Engineer: How does a small protein hold a surface that mixes greasy aromatic rings, positive charges and a glycine-rich loop? The target is acylphosphatase from Weissella, and the binder is an 87-residue minibinder.

The target sequence: MIAKKVIVRGRVQGVGFRYFTKQLADKLGVTGVVWNASDGSVRIEAQADETVMTDFVNGVKVSPSPYGRVDSVESEIIPVDESRRVFKAI

The starting binder: SEEEEEEKEKEINLLVDFIINALKNAKPEDKKKAIKLIKKMVKEPGASEENYKELKKIVKKVLNEDSKESIEDLMEVVEREVKRIRQ

Analyst: Every structure and outcome here is computed, not measured. Initially, binder helices 1 and 4 share the target's Tyr19 and Tyr67, while acidic binder residues pair with target Arg11 and Arg18.

Engineer: The first binder variant has p.Asn21Lys, p.Ala22Pro, p.Ser70Glu and p.Asp73Glu. Asn21 grazes target Phe20, Ala22 and Ser70 meet target Tyr19, and Asp73 pairs with target Arg18. Do these mutations impair binding?

Analyst: No, predicted binding is about the same, so the starting design stays. Glu73 keeps the salt bridge and reaches the backbone of target Gly14, Val15 and Gly16, but Pro22 loses alanine's backbone hydrogen bond. Gains and losses may cancel.

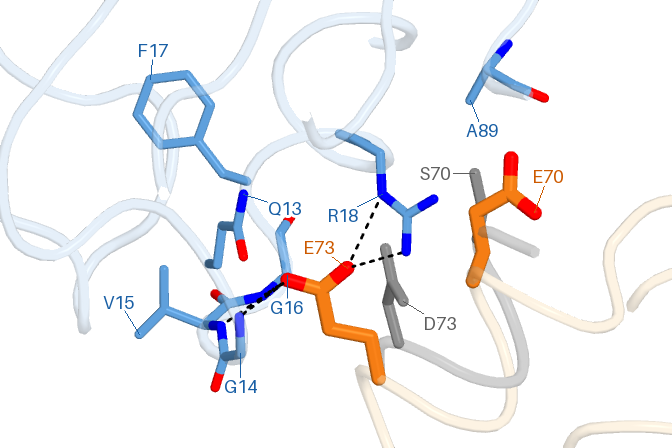
Binder mutations p.Asp73Glu and p.Ser70Glu near target Gly14, Arg18 and Ala89, with old side chains gray, new ones orange and target residues blue. Throughout, dashed lines are the polar contacts of just the one model drawn; the text follows the consensus of the predictions, so the two can differ.

Engineer: Leu15, in helix 1, makes a backbone hydrogen bond to target Tyr67. Were the binder to carry p.Leu15Glu with p.Asp73Glu, how would it fare?

Analyst: Likely worse than the starting design, and the model cannot place it reliably. A charge may sit poorly where leucine was.

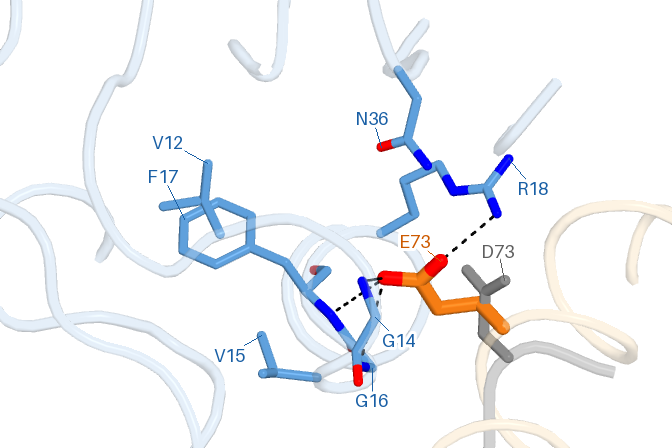
Binder p.Asp73Glu near target Gly14, Gly16 and Arg18.

Engineer: I wonder whether p.Asp66Pro, p.Glu69Asp, p.Leu74Thr and p.Glu81Leu weaken binding. Asp66 brushes target Lys22; in helix 4, Glu69 contacts target Arg18 and Ile90, Leu74 meets target Tyr19, and Glu81 pairs with target Arg11.

Analyst: Yes, this is a weaker binder by prediction, with no dependable arrangement. Removing a salt-bridging acid and a hydrophobic side chain could both contribute.

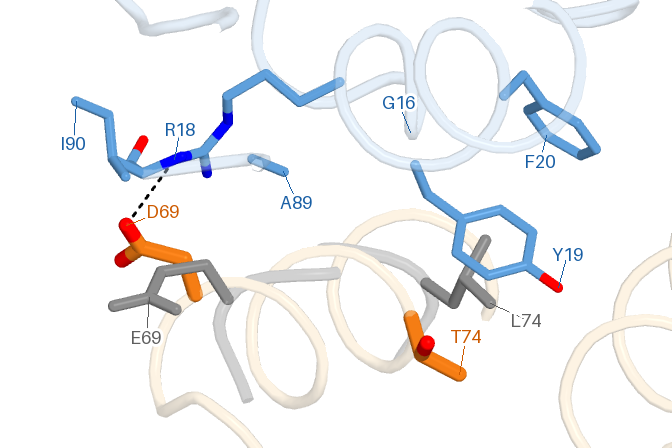
Binder p.Glu69Asp and p.Leu74Thr near target Arg18, Tyr19 and Ile90.

Engineer: Leu63, in helix 3, also rests against target Tyr19. Would p.Leu15His, p.Leu63Ser, p.Asp73Glu and p.Leu74Met tighten or loosen the grip?

Analyst: Loosen it, the model predicts, leaving the placement uncertain. Three leucines change at once, so lost hydrophobic packing is plausible, but no single culprit emerges.

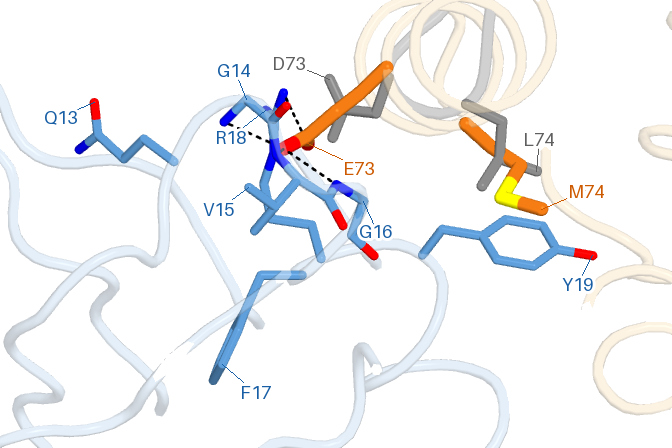
Binder p.Asp73Glu and p.Leu74Met near target Gly16, Arg18 and Tyr19.

Engineer: Leu14, in helix 1, only skims target Tyr67. Compare the p.Leu14His and p.Asp73Glu variant with the starting design: which binds more tightly?

Analyst: The variant, by a large predicted margin, and it becomes the best design so far. His14 lies against target Pro66 and Tyr67 and hydrogen-bonds to the proline's backbone. Glu73 again bonds to the target's glycine loop while holding Arg18; its extra carbon probably supplies the reach. The two mutations share the credit.

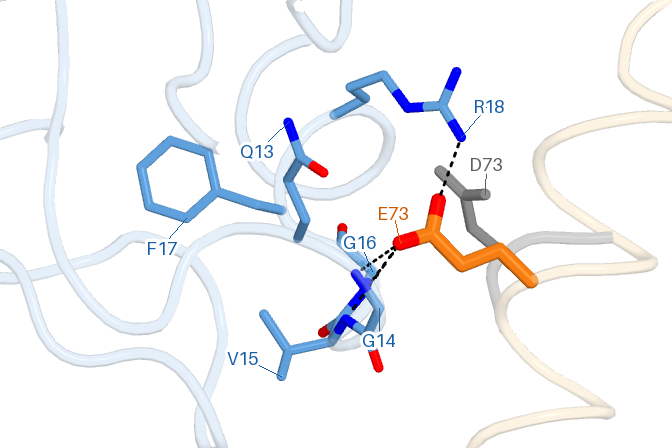
Binder p.Asp73Glu near target Gly14, Val15, Gly16 and Arg18.

Engineer: From there, do p.His14Leu, p.Phe18Tyr, p.Asn21Lys and p.Ile35Ala impair binding? His14 holds that proline, Phe18 nestles among target Phe20, Pro66 and Tyr67, Asn21 meets target Phe20, Pro66 and Gln23, and Ile35 makes no lasting contact.

Analyst: No, predicted binding improves, and all four carry forward. Tyr18 keeps the ring contacts and adds a hydrogen bond to the target's Val15 backbone, while Lys21 reaches the backbone of target Pro64. These additions may outweigh losing histidine's bond.

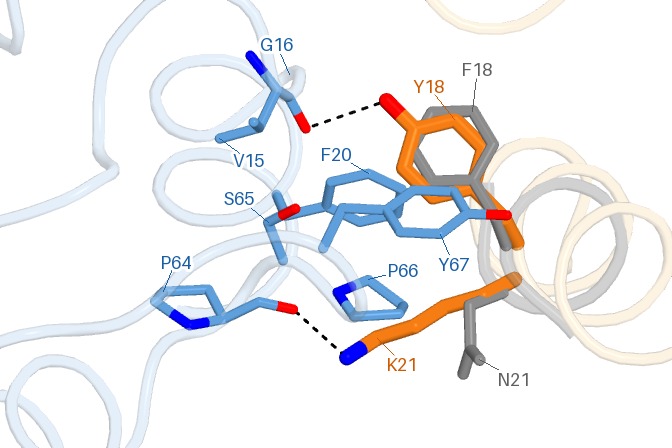
Binder p.Phe18Tyr and p.Asn21Lys near target Val15, Phe20, Pro64 and Tyr67.

Engineer: How would the binder fare with p.Glu11Val, p.Ala22Ser and p.Arg80Met? Glu11 grazes target Tyr67. Ala22 sits against target Phe20, its backbone bonded to target Tyr19 and Gln23. Arg80 bonds to the target's Gly14 backbone, near the like-charged Arg11.

Analyst: Likely far worse than the best design so far, with no trustworthy placement. Losing the Arg80 bond or putting a hydroxyl against Phe20 might outweigh any relief from repulsion.

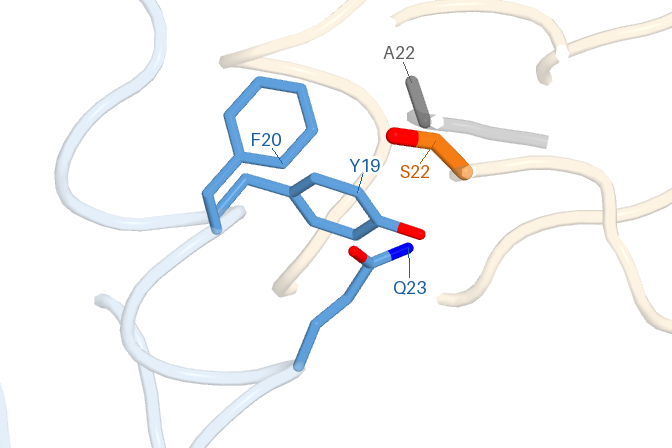
Binder p.Ala22Ser, overlaid on the earlier design's pose, near target Tyr19, Phe20 and Gln23.

Engineer: Leu14 now leans on target Tyr67, and Asp66, in a binder loop, has no stable partner. I wonder whether p.Leu14His with p.Asp66Glu makes a weaker binder.

Analyst: It is predicted to be stronger, and becomes the best design so far. His14 regains its bond to target Pro66, and the longer Glu66 reaches target Tyr19 and forms a salt bridge with target Lys22. Either could explain the gain, which comes despite some lost contacts, including the Tyr18 hydrogen bond.

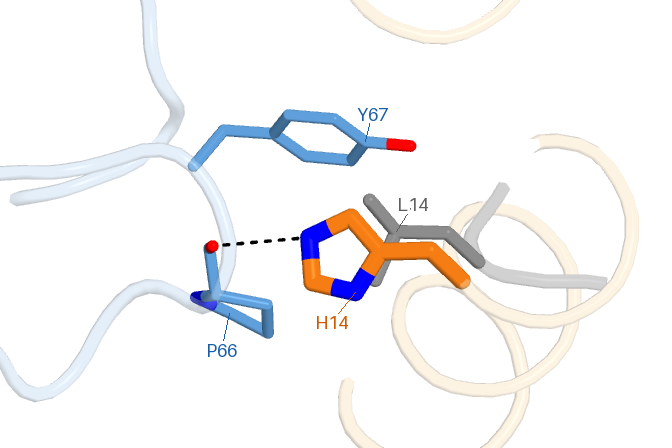
Binder p.Leu14His beside target Pro66 and Tyr67.

Engineer: Would p.Tyr18Val, p.Lys24Phe and p.Leu74Ile tighten or loosen the grip? Tyr18 lies among target Phe20, Pro66 and Tyr67, Lys24 meets target Gln23 near Lys27, and Leu74 touches target Tyr19 and Phe20.

Analyst: Loosen it greatly, by prediction, and no reliable complex emerges. Valine probably cannot fill the space of an aromatic ring, though it is not tested alone.

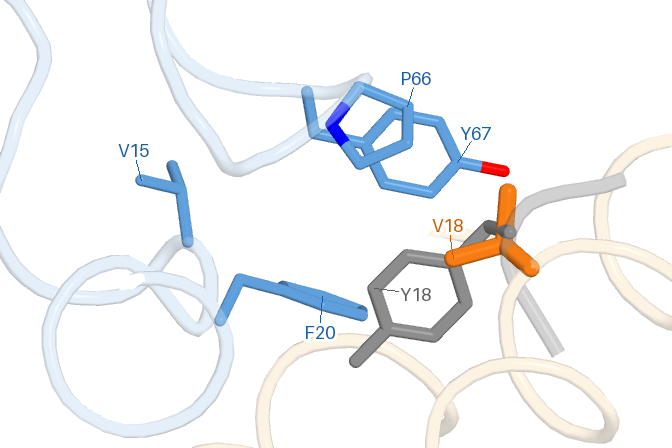
Binder p.Tyr18Val near target Phe20, Pro66 and Tyr67.

Engineer: Asp17 has no steady partner, and loop residue Ser67 brushes target Ala89. Which binds more tightly, the best design so far or a variant with p.Asp17Glu, p.Ser67Phe and p.Leu74Ile?

Analyst: The variant, in the prediction, so these mutations are kept. The binder's Phe67 covers target Tyr19, Lys22 and Ala89, and burying that surface is the likeliest benefit. Glu17 stays unengaged and Ile74 makes only glancing contact. Binder Tyr18 regains its hydrogen bond, while Glu66 loses its salt bridge.

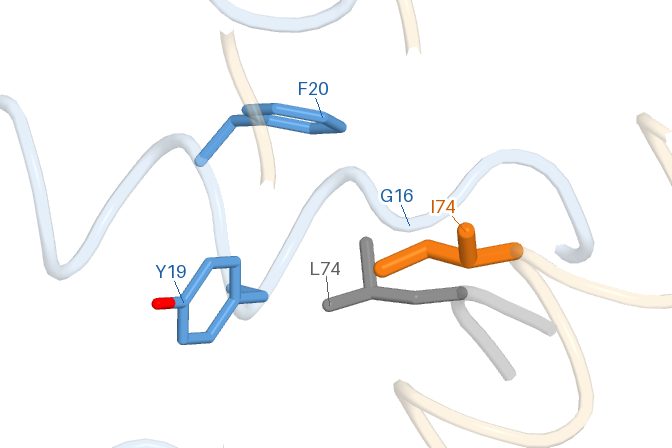
Binder p.Leu74Ile near target Gly16, Tyr19 and Phe20.

Engineer: Ala22 still bonds to target Tyr19 and abuts Phe20, while Ile74 skims target Gly16 and Tyr19. Do p.Ala22Lys and p.Ile74Met impair binding?

Analyst: Yes, predicted binding is severely impaired, and the variant is dropped. Its placement is uncertain, but a long, charged lysine may not fit where alanine does.

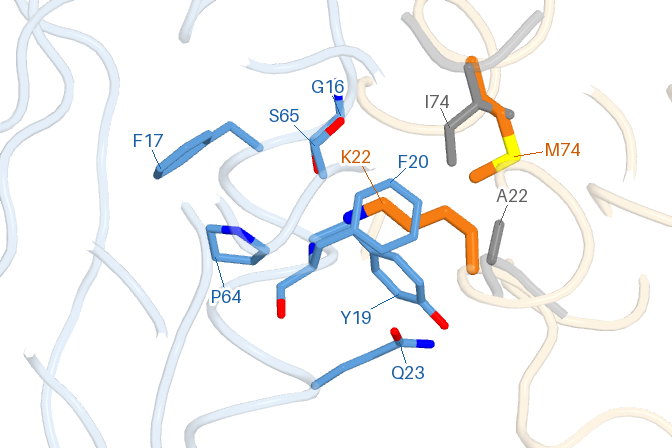
Binder p.Ala22Lys and p.Ile74Met, overlaid on the earlier design's pose, near target Gly16, Tyr19 and Phe20.

Engineer: Phe67 covers its patch around target Tyr19, and Glu73 holds target Gly14, Gly16 and Arg18. Were the binder to carry p.Phe67Asp and p.Glu73Asp, how would it fare?

Analyst: Likely far worse than the best design so far. Asp67 scarcely reaches Tyr19, and Asp73 keeps the salt bridge but loses the backbone bonds. Charge alone seems insufficient at 73, though both losses may count.

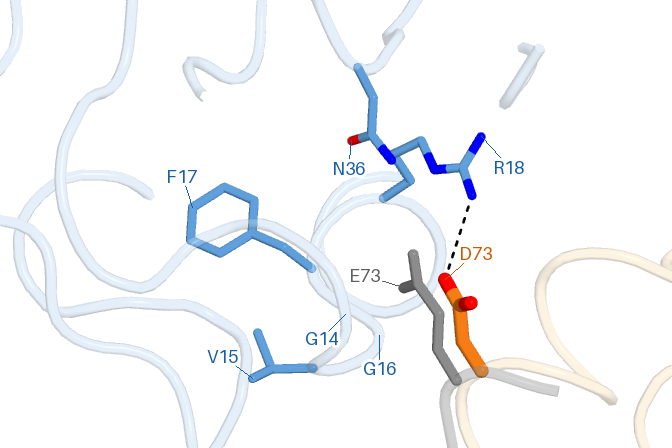
Binder p.Glu73Asp near target Gly14, Gly16 and Arg18.

Engineer: I wonder whether p.Tyr18Trp, p.Val77Leu and p.Glu81Lys weaken binding. Tyr18 and Val77 both contact target Val15 and Tyr67, and Glu81 also touches that tyrosine.

Analyst: Yes, the variant is predicted to be much weaker, without a credible placement. Two larger side chains may crowd the same spot, and Lys81 could repel target Arg11.

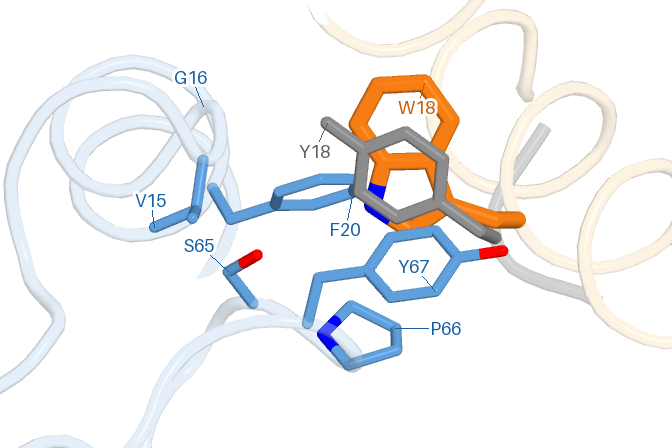
Binder p.Tyr18Trp near target Val15, Phe20, Pro66 and Tyr67.

Engineer: Would p.Ala22Arg, p.Leu63Val, p.Phe67Arg and p.Glu69Gln tighten or loosen the grip? The first three original residues surround target Tyr19, and Glu69 pairs with target Arg18.

Analyst: Loosen it sharply, the model predicts, with no settled arrangement. Adding arginines and removing an acid probably suits this positive surface poorly, and the packing around Tyr19 may suffer too.

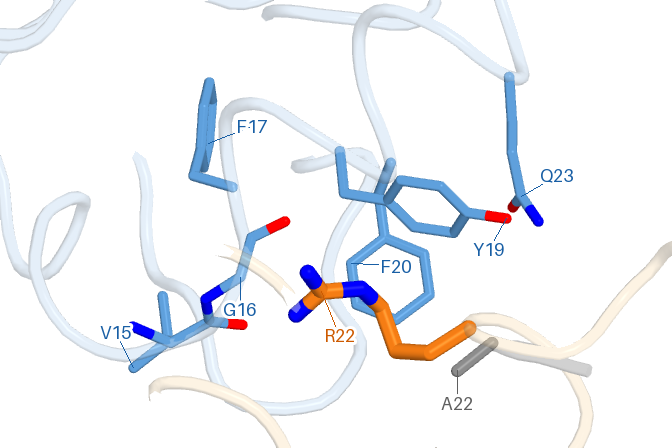
Binder p.Ala22Arg, overlaid on the earlier design's pose, near target Tyr19, Phe20 and Gln23.

Engineer: Leu15 touches target Tyr67 and bonds to it through the backbone, while binder Phe67 spans target Tyr19, Lys22 and Ala89. Compare p.Leu15Ile plus p.Phe67Met with the best design so far: which binds more tightly?

Analyst: The best design so far is predicted to. Ile15 keeps the hydrogen bond but loses the packing, and Met67 retains only Tyr19. Shape appears to matter as well as hydrophobicity.

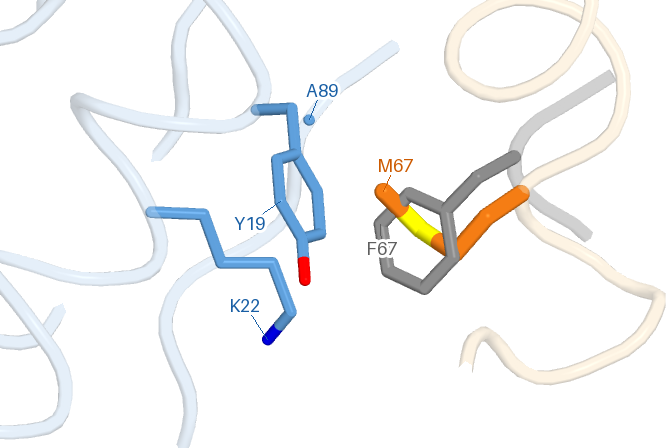
Binder p.Phe67Met near target Tyr19, Lys22 and Ala89.

Engineer: Do p.Ala22Val, p.Glu73Gln and p.Ile74Phe impair binding? Ala22 meets target Tyr19 and Phe20, Glu73 holds the target's glycine loop and Arg18, and Ile74 grazes target Gly16 and Tyr19.

Analyst: Yes, predicted binding is greatly impaired. Val22 keeps alanine's contacts and Phe74 gains packing against target Gly16, Tyr19 and Phe20, but neutral Gln73 loses the salt bridge and backbone bonds. That is the likeliest cause, although binder Tyr18 also loses its hydrogen bond.

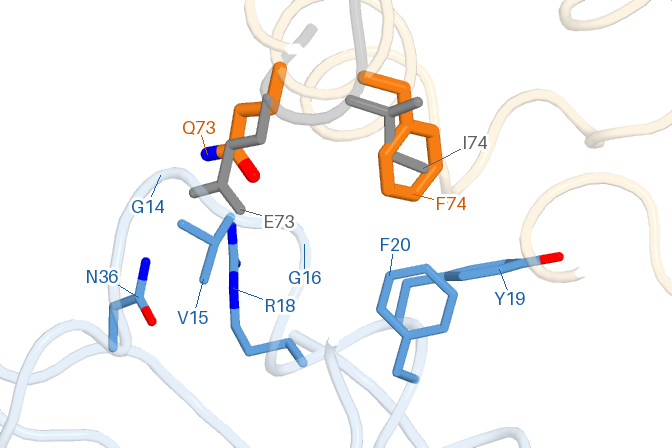
Binder p.Glu73Gln and p.Ile74Phe near target Gly14, Gly16, Arg18 and Tyr19.

Engineer: Which design is best overall?

Analyst: The one that gained p.Asp17Glu, p.Ser67Phe and p.Leu74Ile. It is predicted to bind far better than the start, with a confidently modelled interface.

Its sequence: SEEEEEEKEKEINHLVEYIIKALKNAKPEDKKKAAKLIKKMVKEPGASEENYKELKKIVKKVLNEEFKESIEEIMEVVEREVKRIRQ

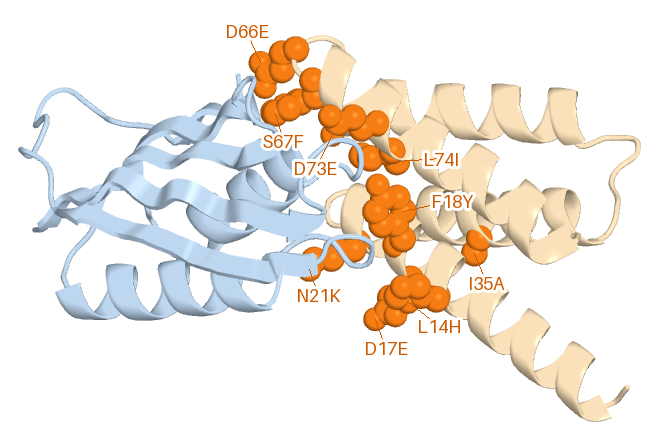
The whole final complex, with the target pale blue, the binder pale orange and side chains that differ from the start as orange spheres.

Engineer: What does this target want from a binder?

Analyst: The predictions favor glutamate at binder position 73, long enough to bond to the target's glycine loop while pairing with Arg18, supported by Glu69. Around target Phe20, Pro66 and Tyr67, they favor binder His14, Tyr18 and Lys21, which combine packing with hydrogen bonds to the target's backbone, alongside hydrophobic Leu15 and Val77. Around target Tyr19, they favor a small Ala22, Leu63 and an aromatic ring at binder position 67.

They disfavor shortening or neutralizing Glu73, long positive side chains at binder position 22, valine or tryptophan at 18, and replacing Leu15 or Phe67. Every mutation comes with others, so these preferences for individual positions remain inferences.